# Nanobody design against a Collinsella RelE/ParE family toxin

Target, a type II toxin-antitoxin system toxin: MTYRIRVVPALTERLGEITTYIRDDLGLPKSASMLYDDLEAKFAVIEEFPRAYMVDKDASRAIGEEIRGVSIRSFKLLYWIDDAEQTVLAFAILFRGEDPKALSKNTFLL

Starting nanobody: DVQLQASGGGSVQAGGSLRLSCVASQNIVIFYEMGWYRQVPGSQRERVALIRYRRTDYAGSVEGRFTISRDNAKNSIYLQMNNLKPEDSAVYYCRAEQWGTYWGQGTQVTVSS

Modelled complex:
């Protein structure tokens, strides 16, 4: 049974900013491409096994929902599982070690 | 809003090859279910190929001849069409789906005997 992954627009924009910075400002187009490849691989796992990656306790406390995180290079992608809709909502990407205290339920709502 | 620009159609003889391209206006290709559909006049659009992350799905009539691929850095998907047959003639549409369904304008593929 596979879940559908949905990505909130704010995360789409943030990932675009990160990859553009890596590709254009740092001059590392291969690294930007590899970030996408790694993300794609993690999404493929999550789609089939949404609970494969650990609960992020700090993000969960900040939001008030069970939030899971997966490492992608120097970032952590955060997602929430909606079992009723068989949907995973990917909503944030943090630099590894970044404090999730600013996160809230509004992060889901766009 | 999501905008899709399809290109690469044309005329080719049976047995030939064509490569279709679809460029999205936003950095969405990795996140959306993307695909190609085709339509002949008087019929409904039919699925040709879909891609979602590492999963691909093909209509039986094109499996083994067509290949869908994704280039996330160029925010694009492609359809490599080999060993084309007259029955592959159609208008081909690029499609993206996540929060809603988005269609590109069609590109005509014509395969002559």
């Amino acid at each position: 049974m596979t879940y559908r992954i949905r990505v909130v627009p704010a995360l789409t924009e943030r990932l675009g900013e990160i990859t553009t910075y890596i590709r254009d400002d740092l001059g590392l187009p291969k690294s930007a491409s590899m970030l996408y490849d790694d993300l794609e691989a993690k999404f493929a796992v999550i789609e089939e096994f949404p609970r494969a990656y650990m609960v992020d306790k700090d993000a969960s406390r900040a939001i008030g929902e069970e939030i899971r995180g997966v490492s992608i290079r120097s970032f952590k992608l955060l997602y929430w599982i909606d079992d009723a809709e068989q949907t995973v909502l990917a909503f944030a990407i943090l630099f590894r070690g970044e404090d999730p205290k600013a996160l809230s339920k509004n992060t889901f709502l766009l | 809003d999501v905008q899709l620009q399809a290109s690469g159609g044309g005329s080719v003889q049976a047995g030939g090859s064509l490569r279709l391209s679809c460029v999205a206006s936003q950095n969405i290709v990795i996140f959306y279910e993307m695909g190609w559909y085709r339509q002949v006049p008087g019929s409904q659009r039919e699925r040709v190929a879909l891609i979602r992350y590492r999963r691909t799905d093909y209509a039986g009539s094109v499996e083994g001849r067509f290949t869908i691929s994704r280039d996330n850095a160029k925010n694009s998907i492609y359809l490599q069409m080999n060993n084309l047959k007259p029955e592959d003639s159609a208008v081909y549409y690029c499609r993206a789906e996540q929060w809603g369904t988005y269609w590109g304008q069609g590109t005509q593929v014509t395969v002559s005997s």

The site combines a target strand, Arg4 to Val7, with a helical surface. Target Val7, Leu15, Tyr36, Leu39 and Phe43 offer hydrophobic packing, while Glu40, Glu47 and Glu48 supply negative charge. Initially, the binder's CDR1 lies against the hydrophobic residues, CDR2 meets the glutamates, and CDR3 hydrogen-bonds to the strand. Numbering is sequential along each chain, with no antibody scheme applied.

Every structure and binding outcome here is computed, and none is measured. Each step mutates the running best, at first the starting nanobody.

## 1. I30T

With I30T in the binder, the predicted verdict is weaker binding. Ile30 in CDR1 packs against target Tyr36, Leu39 and Glu40, whereas the threonine variant has no reliable pose. A smaller, more polar side chain probably covers this surface less well. The mutation is dropped.

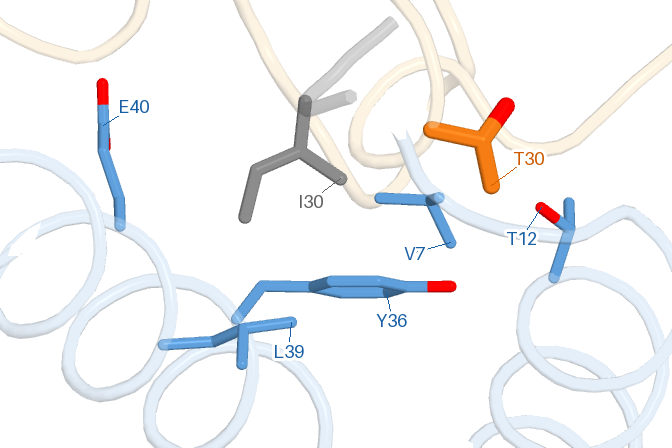
I30T, laid onto the earlier design's pose near target Tyr36, Leu39 and Glu40, with the old side chain gray, the new one orange and target residues blue. Throughout, dashed lines are the polar contacts of just the one model drawn; the description keeps to bonds found in a majority of the models.

## 2. Q98G

According to the prediction, Q98G binds about as well as the running best, which stays. Gln98 in CDR3 packs against target Arg6 and Val7 and hydrogen-bonds to the Val7 backbone. Glycine keeps only the main-chain hydrogen bond to Arg6, while binder Trp99 gains packing on target Val8 and Pro9. The glutamine side chain appears dispensable.

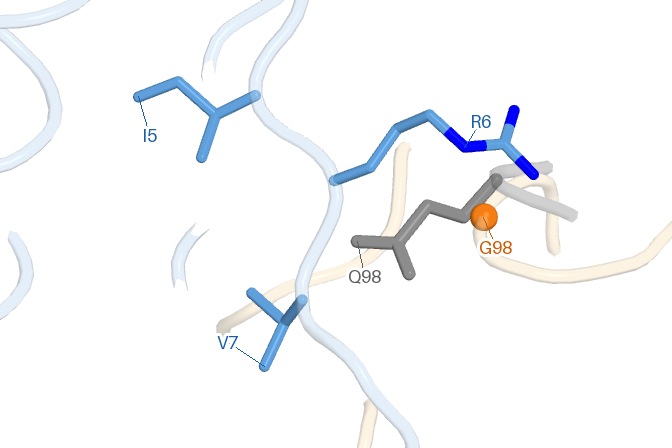
Q98G beside target Ile5, Arg6 and Val7.

## 3. Q98R

When it comes to Q98R, predicted binding gets worse, so Gln98 stays. No dependable pose shows what replaces its strand contacts. A long, positive side chain may be unwelcome near target Arg4 and Arg6.

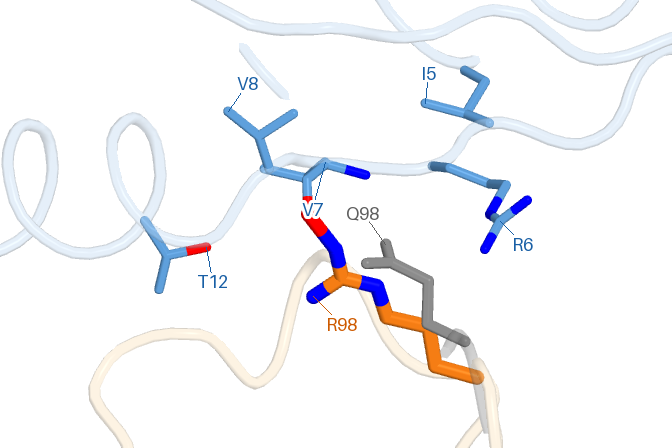
Q98R with target Ile5, Arg6, Val7 and Val8.

## 4. R54H

R54H is predicted to be roughly affinity-neutral and is not adopted. Arg54 in CDR2 rests on target Glu40 and Ala41. Histidine rests on Ala44 instead, and binder Arg52 stops packing against target Glu47. Arg54 has no salt bridge to lose, which may explain the tolerance.

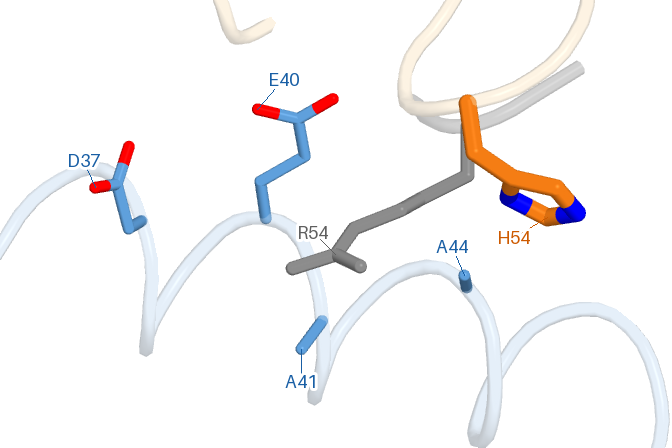
R54H near target Glu40, Ala41 and Ala44.

## 5. Q98L

With Q98L present, the binder's hold is expected to loosen. Leucine cannot reproduce the side-chain hydrogen bond from Gln98 to target Val7, but neither can the tolerated glycine. Branched hydrophobic bulk may fit poorly against the strand, though the pose is too uncertain to tell. Gln98 remains.

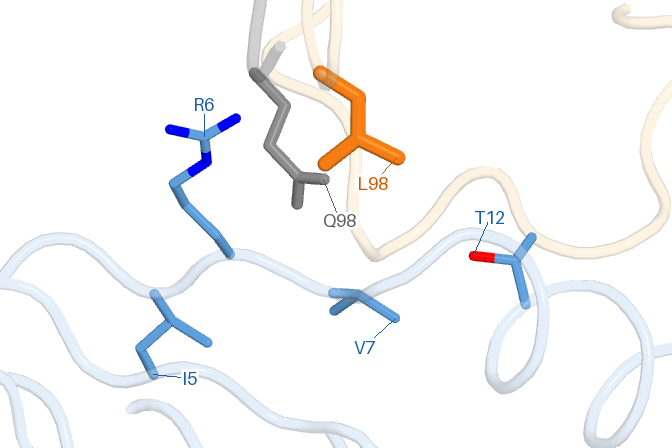
Q98L alongside target Ile5, Arg6 and Val7.

## 6. R54N

The computed verdict on R54N is essentially steady binding. Asparagine gives up the packing on target Glu40 and Ala41 and finds no lasting replacement. Binder Arg52 now packs against the like-charged target Arg4, while binder Phe31 and Tyr53 lose target Leu39 and Ile5, respectively. Position 54 seems to contribute little in this pose, and the running best stands.

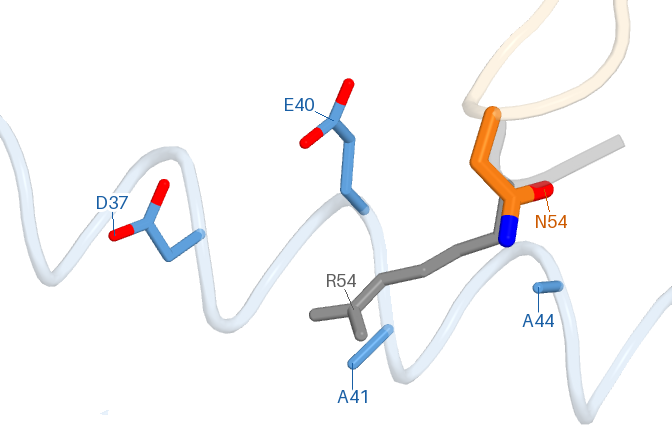
R54N with target Glu40, Ala41 and Ala44.

## 7. Q98E

The prediction puts Q98E about level with the running best. Glutamate keeps the backbone bond to target Arg6 and forms salt bridges with Arg4 and Arg6, but loses the Val7 contacts. Binder Arg52 gives up its salt bridge to target Glu47, bonds to the Ile5 backbone and approaches the positive Arg4. Gains and losses plausibly cancel, and Q98E is left behind.

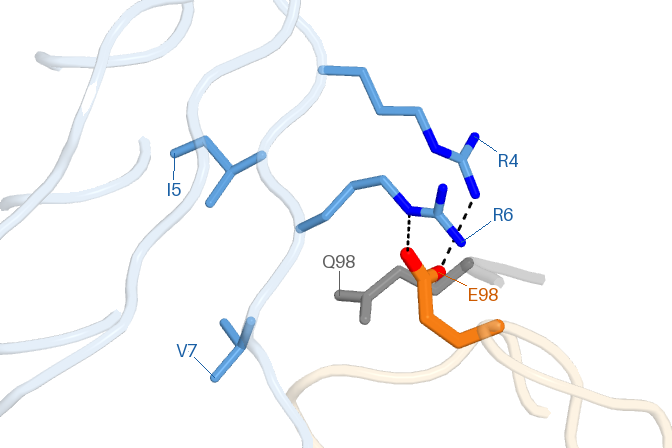
Q98E next to target Arg4, Ile5, Arg6 and Val7.

## 8. N27Y

For N27Y, modelled binding stays about where it was. Asn27 in CDR1 hydrogen-bonds to target Tyr36, while tyrosine packs against Gly16 instead. The ring may compensate for the lost bond, or neither contact may matter much. Asn27 is retained.

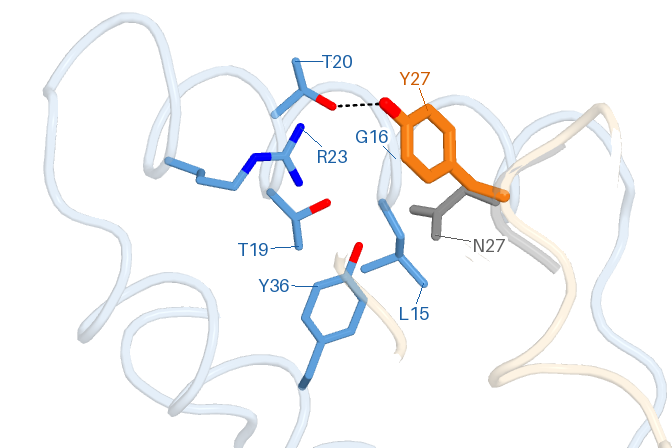
N27Y among target Gly16, Thr19 and Tyr36.

## 9. R55H

In the modelled complex, R55H leaves affinity about unchanged and is not kept. Arg55 in CDR2 forms salt bridges with target Glu47 and Glu48, whereas histidine only grazes Glu47. Binder Arg52 also loses its Glu47 packing and nears target Arg4. These bridges seem to add little, perhaps because water competes for the charges.

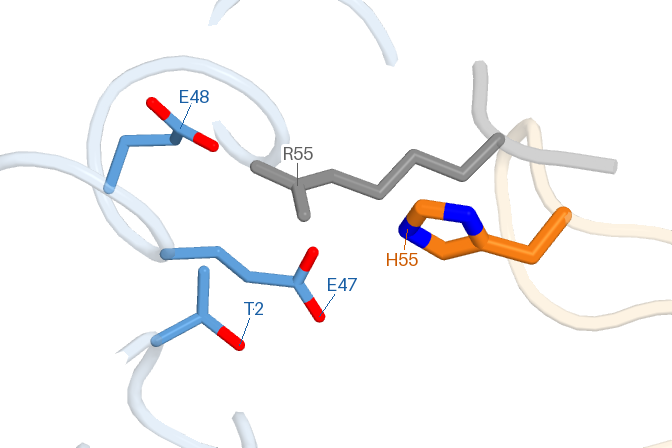
R55H near target Thr2, Glu47 and Glu48.

## 10. F31D

Given F31D, the binder's grip is predicted to weaken. Phe31 in CDR1 sits among target Val7, Thr12, Leu15, Leu39 and Phe43, and the aspartate variant yields no trustworthy pose. A charge is probably costly so close to this hydrophobic patch. The mutation is discarded.

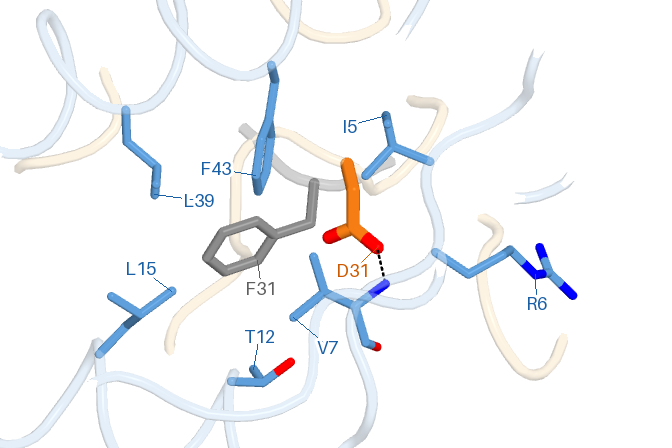
F31D with target Val7, Thr12, Leu15, Leu39 and Phe43.

## 11. F31M

The predicted verdict on F31M is greatly improved binding, and it becomes the running best. Methionine does not take over the packing of Phe31 and has no persistent target contact. Instead, binder Ile30 leaves target Tyr36, Leu39 and Glu40 for Val7 and Thr12, and binder Val29 gains Glu40.

Removing the ring apparently lets CDR1 reseat, with Ile30 occupying part of the patch that Phe31 covered. Aspartate also removes the ring, so an uncharged, hydrophobic replacement may matter too.

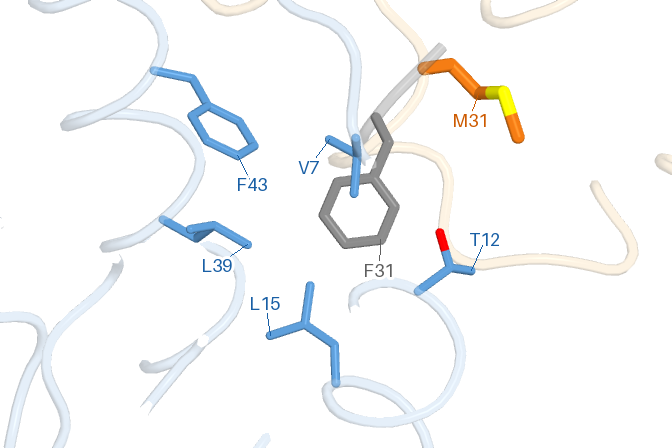
F31M with target Val7, Thr12, Leu15, Leu39 and Phe43.

## 12. V29Y

According to the prediction, V29Y binds far worse than the running best and is rejected. Binder Val29 now packs against target Tyr36, Leu39 and Glu40, the surface Ile30 used to cover. The tyrosine variant cannot be placed with confidence, and its ring is plausibly too large for the reseated loop.

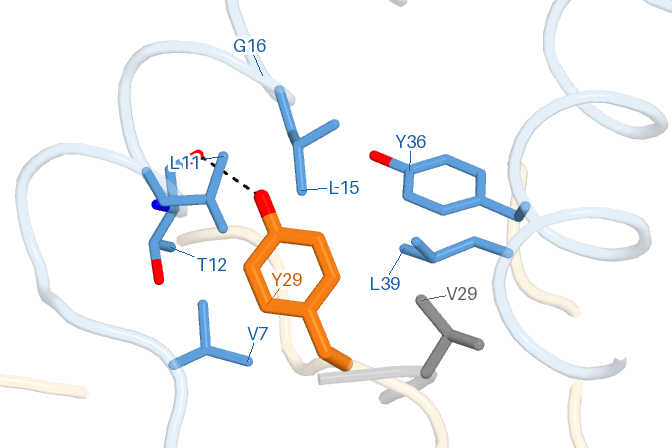
V29Y near target Leu15, Tyr36 and Leu39.

## 13. Q98T

With Q98T, predicted binding gets better, making this the running best. In the F31M background, Gln98 contributes just its backbone bond to target Arg6. Threonine only brushes Ile5, Arg6 and Val7, and binder Trp99 now makes a backbone bond to Arg6. Binder Tyr32 gains target Ile5 as Tyr53 releases it, and binder Arg52 hydrogen-bonds to target Thr2. Binder Arg54 and Asn72 lose target Ala41 and Asp37, respectively.

Threonine is compact and favors extended backbones, so it may help the neighboring residues settle along the strand. The earlier mutations here were made with Phe31 present, which limits comparison.

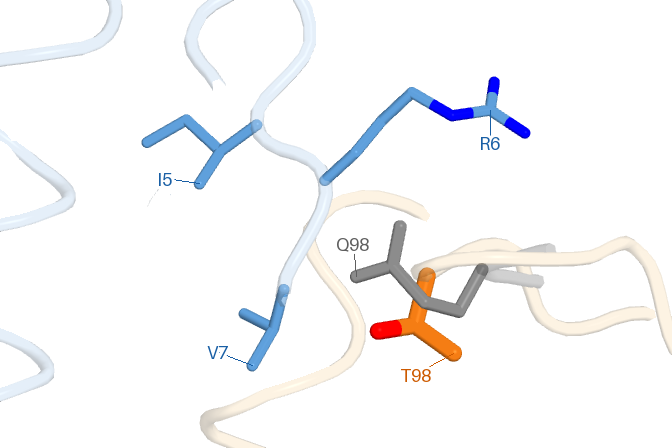
Q98T beside target Ile5, Arg6 and Val7.

## 14. Y53V

Y53V is computed to reduce affinity sharply, so Tyr53 stays. This CDR2 ring spans target Glu40, Phe43 and Ala44, while valine reaches only Ala44. Binder Val29 also loses target Tyr36, and binder Arg52 loses its bond to target Thr2. The ring's broad coverage probably steadies both loops.

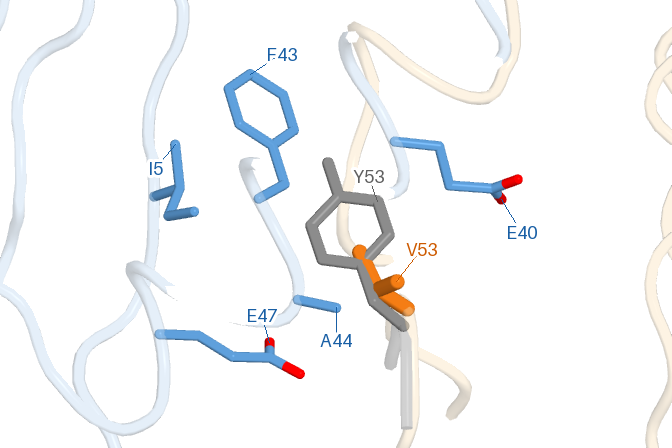
Y53V with target Glu40, Phe43, Ala44 and Glu47.

## 15. I30F

With I30F present, the hold is expected to loosen greatly. Binder Ile30 packs against target Val7 and Thr12, and no credible pose emerges with phenylalanine. Hydrophobicity alone seems insufficient, perhaps because a rigid ring crowds this spot. The running best is unchanged.

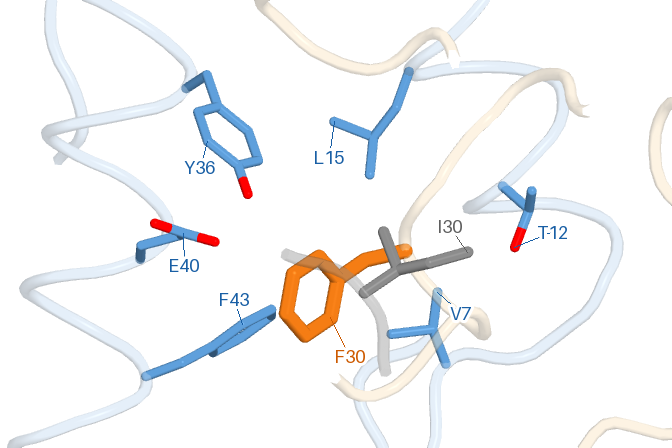
I30F among target Val7, Thr12, Leu15 and Phe43.

## 16. R54K

The modelled verdict on R54K is weaker binding, and it is set aside. Binder Arg54 now lies on target Ala44, while lysine keeps the charge but makes no stable contact. Asparagine also lacked contacts yet was tolerated in the starting design. This packing may matter more in the current pose, but the contacts do not settle the question.

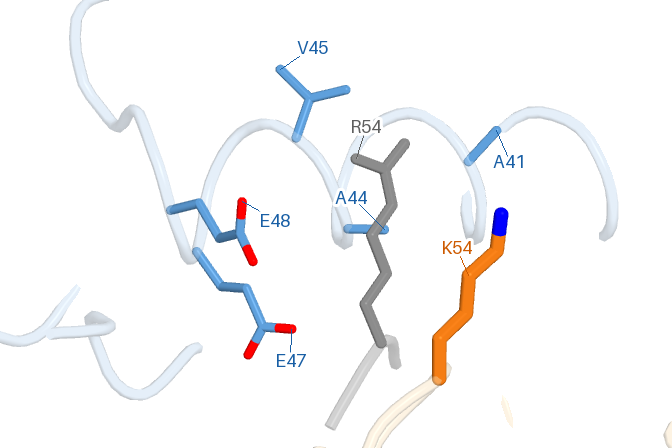
R54K near target Ala41, Ala44 and Glu48.

## 17. N27D

The prediction places N27D far below the running best, and Asn27 stays. Aspartate keeps the packing that Asn27 now makes on target Tyr36 and adds hydrogen bonds to Thr19 and Tyr36. Binder Met31, Arg52 and Tyr53 also gain target Leu15, Glu47 and Ile5, respectively. However, binder Ile30 loses target Val7 and Thr12, and binder Val29 loses target Leu39. The new bonds may pull CDR1 away from packing that is worth more.

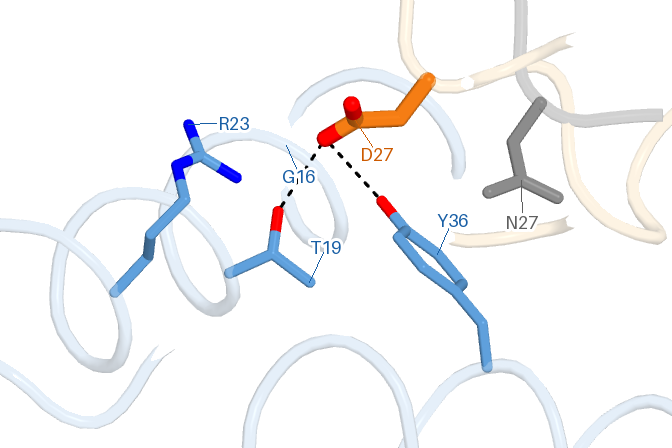
N27D with target Gly16, Thr19, Arg23 and Tyr36.

## 18. I30L

When it comes to I30L, predicted binding improves, and the mutation is kept. Leucine preserves the packing of Ile30 on target Val7 and Thr12 and extends it to Leu15 and Tyr36. It has the same size as isoleucine but branches farther from the backbone, which likely gives it better reach without the bulk of phenylalanine.

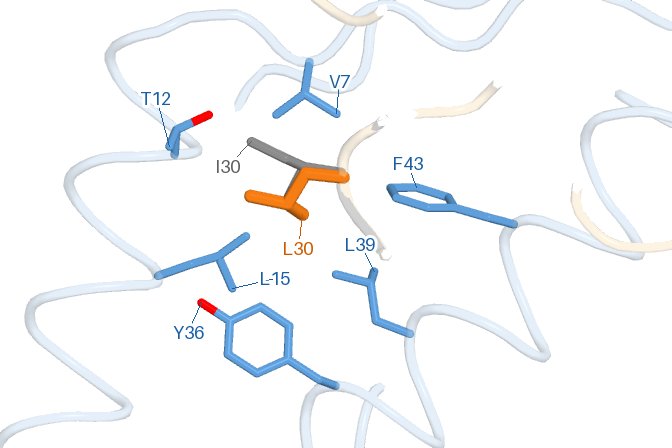
I30L among target Val7, Thr12, Leu15 and Tyr36.

## The resulting design

The overall best carries F31M, Q98T and I30L. It is predicted to bind far better than the starting nanobody, with a confidently modelled interface.

Final sequence: DVQLQASGGGSVQAGGSLRLSCVASQNIVLMYEMGWYRQVPGSQRERVALIRYRRTDYAGSVEGRFTISRDNAKNSIYLQMNNLKPEDSAVYYCRAETWGTYWGQGTQVTVSS

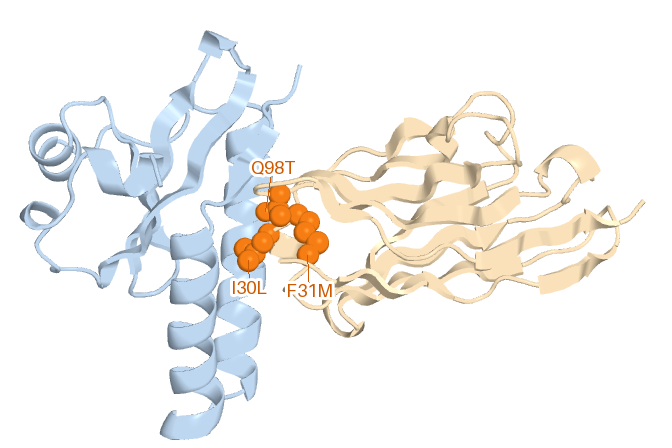
The whole final complex, with the target pale blue, the binder pale orange and side chains that differ from the start as orange spheres.

## What this target wants

The predictions favor well-fitted aliphatic packing from CDR1: leucine at binder position 30 against target Val7, Thr12, Leu15 and Tyr36, and a compact valine at 29 against Tyr36, Leu39 and Glu40. Methionine at 31 seems to enable this arrangement. In CDR2, they favor the broad ring of Tyr53 across target Glu40, Phe43, Ala44 and Glu47. In CDR3, they favor threonine at 98, with Trp99 bonding to target Arg6 and packing on Val7 to Pro9, although Trp99 itself is never varied.

The predictions disfavor aromatic bulk at binder positions 29 and 30, threonine at 30, aspartate at 27 or 31, valine at 53, lysine at 54, and arginine or leucine at 98. Salt bridges added at 98 or removed at 55 make little computed difference in the starting design. Extra polar contacts are best avoided when they come at the expense of CDR1's hydrophobic packing.